# Minibinder variants against Immunity protein 35 domain-containing protein

Target, Immunity protein 35 domain-containing protein: MTPDNRPAPPLSAREAEQIALRLLARSTEDDGIPRVILGSPVEAGPNWVFFFQGRGYVERGDLAEMLVGNMPIVVPRDGGAPYSLSSQEDTDVQIQRMVHDADR

Starting binder: SKKKEKEYEKLLKILEKGLRKAFENGNVGISGPLFFTSKPMSYDEALDLIIELLDEKFEKEEE

Computed backbone of the complex, before any changes:
Amino acid sequence: MTPDNRPAPPLSAREAEQIALRLLARSTEDDGIPRVILGSPVEAGPNWVFFFQGRGYVERGDLAEMLVGNMPIVVPRDGGAPYSLSSQEDTDVQIQRMVHDADR
Amino acid sequence: SKKKEKEYEKLLKILEKGLRKAFENGNVGISGPLFFTSKPMSYDEALDLIIELLDEKFEKEEE
């Protein structure tokens, strides 16, 4: 009998977005600032990358809801643990490194 | 007006507190379409941008 335990497919952008939204909801529980994802998901080699900001800032220009230091969320396509980009480097440099590391 | 001056000072205090908190964990990398650049900013650079945002908001409400 053939086993049915094939590897799971990589996360789609939509699946990764739901994971990011769940993490953002936890952050909102901590400070009371609702968050929205900005733009389309960025596909960076083995990862999806999500930019976000405070909803009141985006929708109403409410500077009291503007997040500072809100580094993008990285969701590995293989289902690994999500994490934030480093604040110590350009986000573009980090994303390009993810793309180039897929060539190793 | 006095109300607008108090609102400006309140927002500056909130945003500067957030900035200090972000820098306690390292230099702030700020990215996004509204405020951010693609590279890390110094504290003074980020504070200057916050002040520009506040000035623009309150200048749109001229007499």

All structures and binding effects here are computed predictions, not experimental measurements.

## Trial 1: G18R

G18R is flagged for a large predicted affinity gain. Binder Gly18, in helix 1, only grazes target Val68. Arginine rests against that valine and hydrogen-bonds to the target backbone at Ala64 and Met66. Its long stem and polar tip probably outweigh the packing lost at binder Leu15, Leu34 and Phe35. This variant becomes the parent, the basis for subsequent changes.

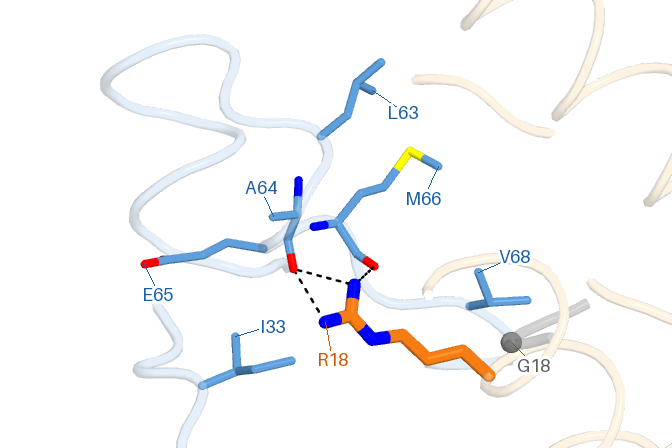
G18R, with the old residue gray, the new one orange and target residues, including Ala64, Met66 and Val68, blue. In every panel, a dashed line is a polar contact in that particular model; the text counts only contacts that most of the models share.

## Trial 2: G29Q+F35I

The predicted outcome of G29Q+F35I is a gain in binding. In the binder's loop, Gly29 has no lasting contact, whereas Gln29 pairs backbones with target Gly69, lies against Met71 and hydrogen-bonds to the backbone of Ser87 and Glu89. Position 35 stays unengaged, so glutamine is the likelier contributor, though it is not tested alone. Both changes carry forward.

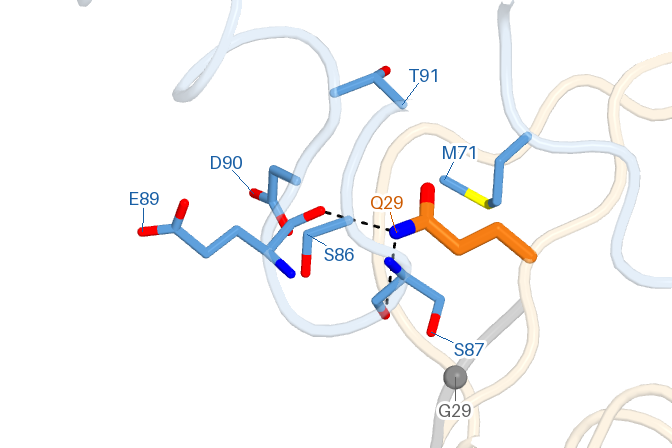
G29Q near target Met71, Ser87 and Glu89, with the old binder overlaid on the new pose.

## Trial 3: S31Y+L34P

S31Y+L34P in the binder's loop leaves predicted binding about as it is. Tyr31 keeps serine's backbone hydrogen bonds to target Gln53 and Asn70, adds packing around Phe51 and Pro72, and bonds to Thr91. Neither residue at binder position 34 makes steady contact. The added contacts bring no evident benefit, and the parent stays.

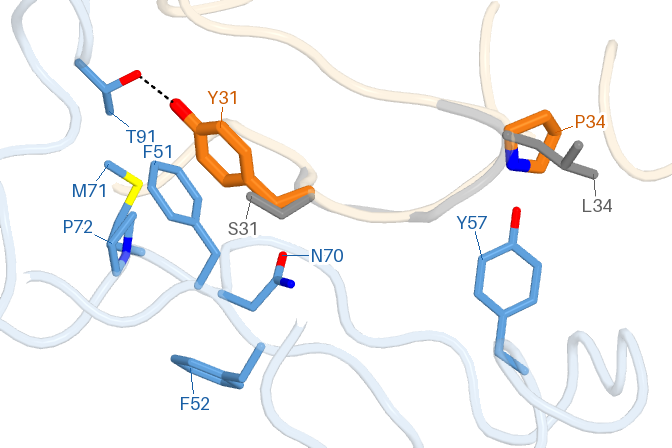
S31Y+L34P with target Phe51, Tyr57, Pro72 and Thr91.

## Trial 4: F36Y+L53F

F36Y+L53F is flagged for a large predicted affinity loss. Binder loop residue 36 gains contact with target Phe51, but in helix 2, Phe53 only skims target Leu63 and Met66, where leucine sits snugly. The rigid ring may fit poorly, though either change could be responsible. Neither is kept.

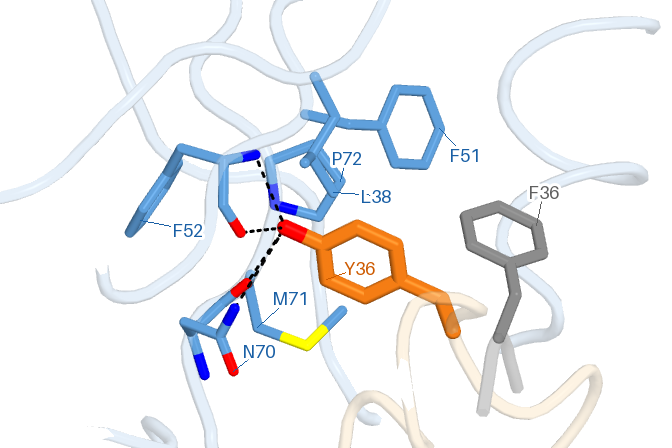
F36Y with target Phe51, Met71 and Pro72.

## Trial 5: I50W

The modelled outcome of I50W is a loss of binding. On binder helix 2, Ile50 brushes target Met66 and Val68, while tryptophan presses against Leu63 and Met66. Binder Leu15 loses its own contact with Met66, suggesting that the bulky ring displaces a useful neighbour. Ile50 stays.

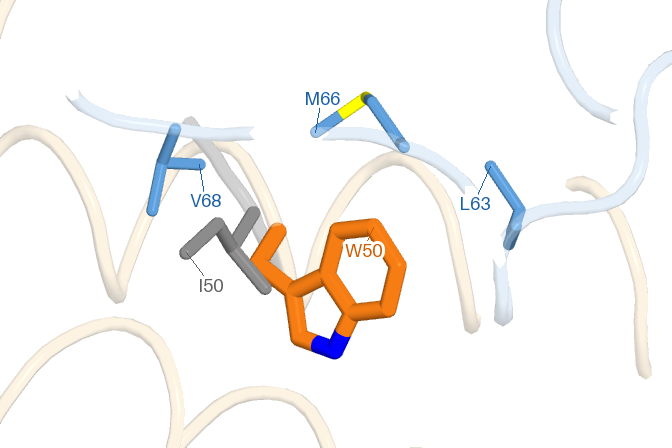
I50W with target Leu63, Met66 and Val68.

## Trial 6: L15M+N27L

L15M+N27L in the binder is predicted to weaken binding. In helix 1, Met15 meets target Met66 just as leucine does. In the loop, Leu27 gives up asparagine's hydrogen bonds to target Ser87 and Gln88, a polar patch that probably suits leucine poorly. The parent is retained.

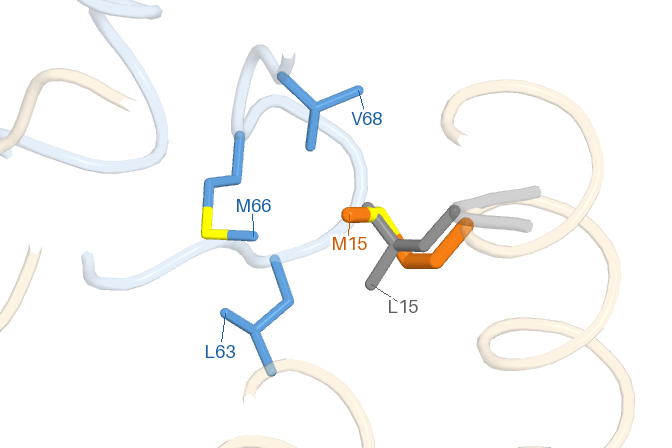
L15M with target Leu63, Met66 and Val68.

## Trial 7: Q29I+P40H

Q29I+P40H is flagged for a predicted affinity loss. Binder Ile29 still contacts target Gly69 and Met71 but lacks an amide to bond with Ser87 and Glu89. Further along the loop, Pro40 lies across target Gln88, Glu89 and Asp90, while histidine contacts Gln88 and bonds through its backbone to Asp90. Either change may cost binding, and both are dropped.

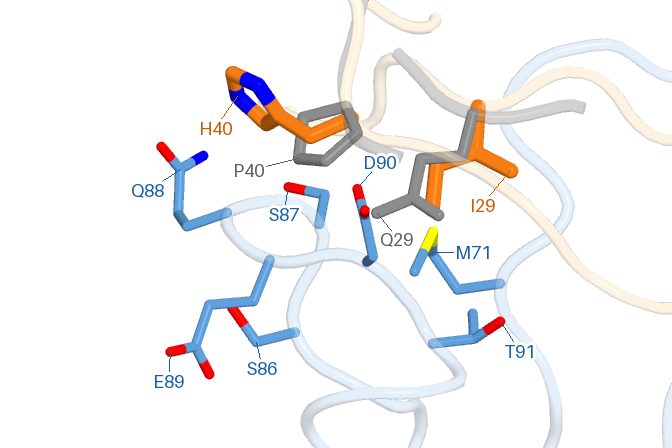
Q29I+P40H with target Met71 and Ser87 through Asp90.

## Trial 8: G26T+Q29N

The computed outcome of G26T+Q29N is a loss of binding. In the binder's loop, Thr26 turns a glancing contact with target Gln88 into a hydrogen bond, but Asn29 retains none of glutamine's steady contacts. One carbon shorter, it plausibly cannot reach the target backbone. The parent stands.

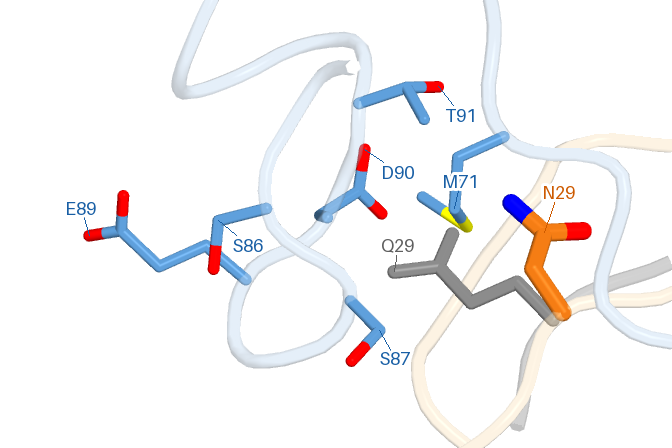
Q29N with target Met71, Ser87 and Glu89.

## Trial 9: F36Q+L53V

F36Q+L53V in the binder weakens predicted binding. Loop position 36 has no lasting contact before or after. On helix 2, Val53 reaches target Leu63 but no longer Met66, hinting that leucine's length helps span this hydrophobic pair. Neither change is kept.

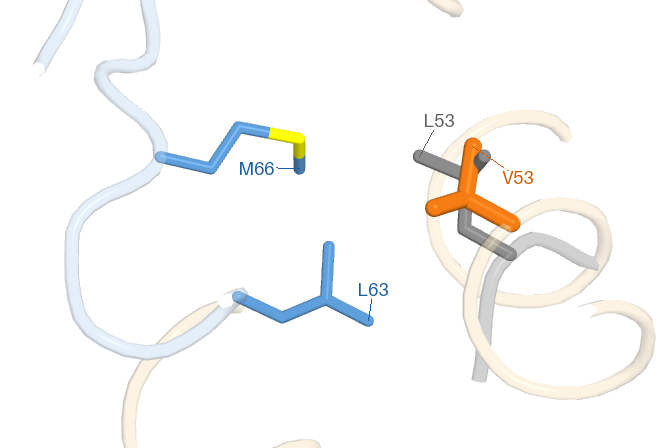
L53V with target Leu63 and Met66.

## Trial 10: G26T+N27T

G26T+N27T is flagged for a large predicted affinity loss. In the binder's loop, Thr26 only grazes target Gln88, like glycine. Thr27 preserves asparagine's bonds to target Ser87 and Gln88 and adds contacts with both. The contacts do not explain this result, and the parent stays.

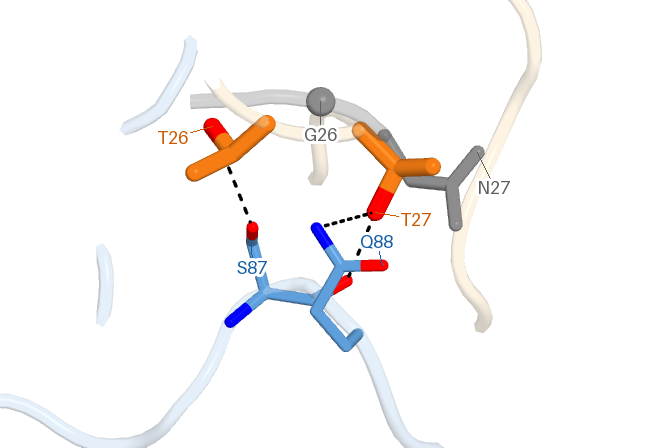
G26T+N27T with target Ser87 and Gln88.

## Trial 11: I35T+L54S

The expected outcome of I35T+L54S is a loss of binding. Binder loop position 35 remains unengaged. On helix 2, Leu54 leans on target Leu63, which the small, polar serine hardly reaches, so lost hydrophobic cover is a likely cause. Both changes are dropped.

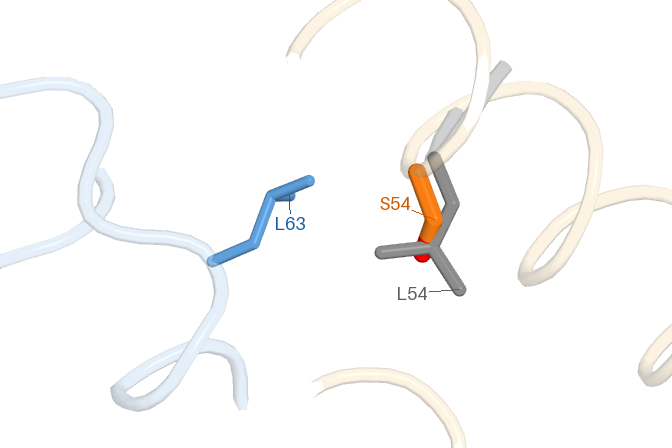
L54S with target Leu63.

## Trial 12: P40D

P40D in the binder's loop sharply weakens predicted binding. Proline's packing along target Gln88 to Asp90 gives way to a negative charge beside Asp90. The acids probably repel, and binder Asn25, Asn27 and Gln29 also lose hydrogen bonds to this target loop. Pro40 stays.

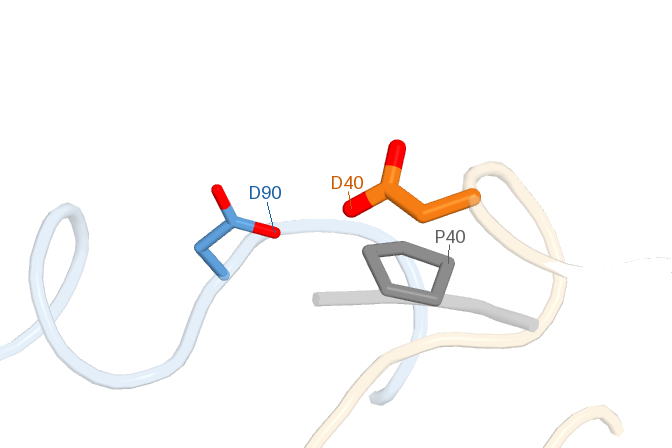
P40D near target Asp90, with the old binder overlaid on the new pose.

## Trial 13: I30A+L34M

I30A+L34M is flagged for a predicted affinity loss. In the binder's loop, Ile30 rests on target Val68, a contact alanine seems too short to keep, while position 34 stays unengaged. Binder Asn25 and Asn27 also lose backbone hydrogen bonds. The parent is retained.

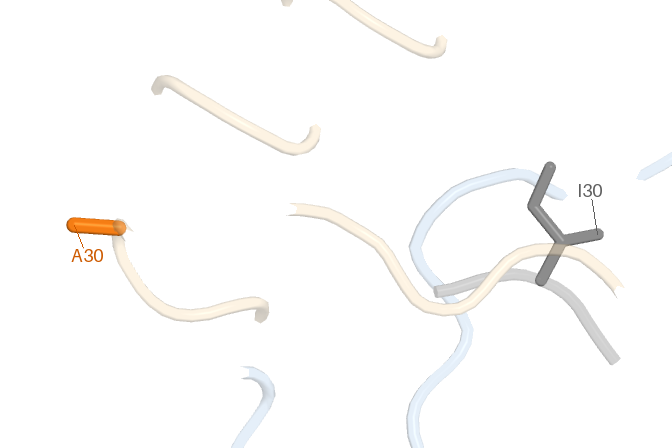
I30A, with the old binder overlaid on the new pose and no target residue near enough to draw.

## Trial 14: R18L

The predicted outcome of R18L is a large loss of binding. This helix 1 variant cannot be placed reliably on the target, so its contacts are unknown. Leucine cannot reproduce arginine's hydrogen bonds to the backbone of target Ala64 and Met66, suggesting that hydrophobic bulk alone is insufficient. Arg18 stays.

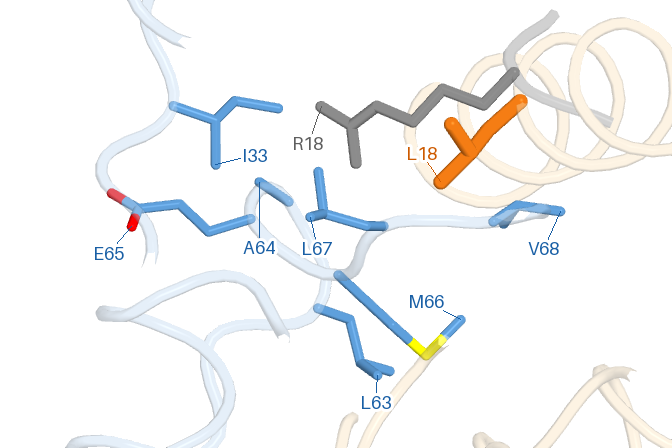
R18L overlaid on the parent's pose, with target Ala64, Met66 and Val68.

## Trial 15: L11V+L34P

L11V+L34P in the binder strengthens predicted binding. In helix 1, Leu11 contacts target Ala64, while valine meets Leu63 as well. Loop residue 34, previously unengaged, now brushes target Tyr57, and binder Leu15, Asn27 and Lys57 gain contacts. Valine may let the helix settle closer, and proline may stiffen the loop. L34P brings no gain alongside S31Y, but neither change is isolated here. Both enter the parent.

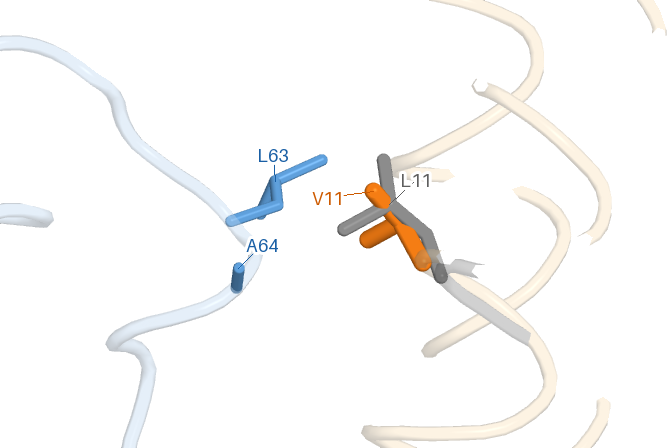
L11V with target Leu63 and Ala64.

## Trial 16: L19W+G32V

L19W+G32V is flagged for a large predicted affinity loss. Trp19, in binder helix 1, keeps leucine's contact with target Val68. In the loop, Gly32 skims target Leu38 and Gln53, whereas valine meets Met66. Binder Ala22, Asn25 and Asn27 lose contacts, so added bulk at either site may shift the fit. Neither change is kept.

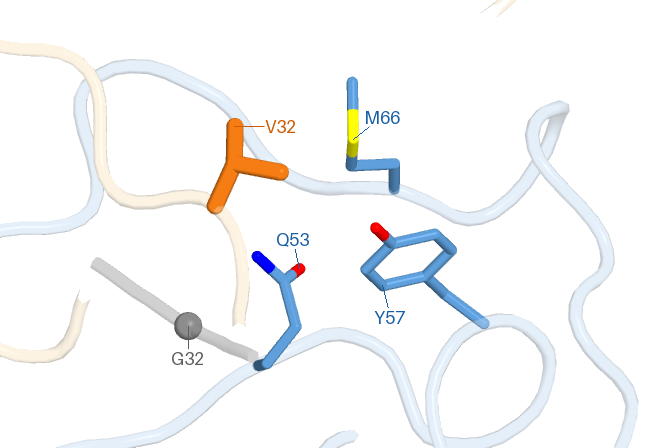
G32V near target Gln53, Tyr57 and Met66, with the old binder overlaid on the new pose.

## L11V+G18R+G29Q+L34P+F35I: what the predictions favor

The best design has a confidently modelled interface and far stronger predicted binding than the start: SKKKEKEYEKVLKILEKRLRKAFENGNVQISGPPIFTSKPMSYDEALDLIIELLDEKFEKEEE

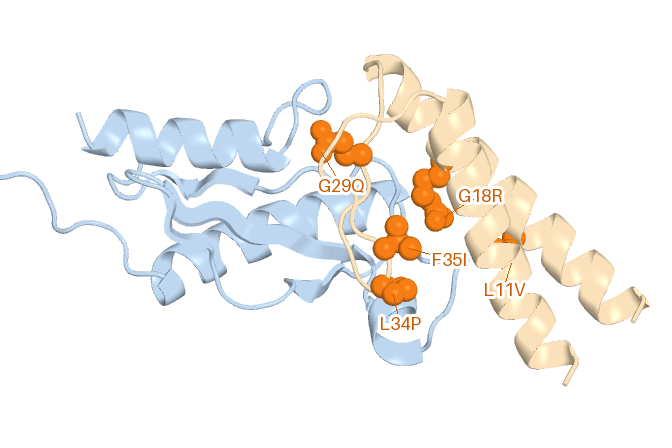
The final complex, with the target pale blue, the binder pale orange and side chains that differ from the start as orange spheres.

The predictions favor long polar side chains that reach the target's loop backbone. Binder Arg18, bonding to target Ala64 and Met66, has the clearest support. Binder Gln29, bonding to target Ser87 and Glu89, is supported only by paired changes.

They also favor moderately sized aliphatic residues over target Leu63, Ala64, Met66 and Val68, supplied by binder Val11, Leu15, Leu19, Ile30, Leu53 and Leu54. Along target Ser87 to Asp90, they prefer a polar asparagine at binder position 27 and an uncharged proline at 40.

They disfavor an acid beside target Asp90, leucine at binder position 18 and tryptophan at 50. Paired changes also caution against aromatic rings at 19 and 53, added bulk at 32, and shorter side chains at 29, 30, 53 and 54.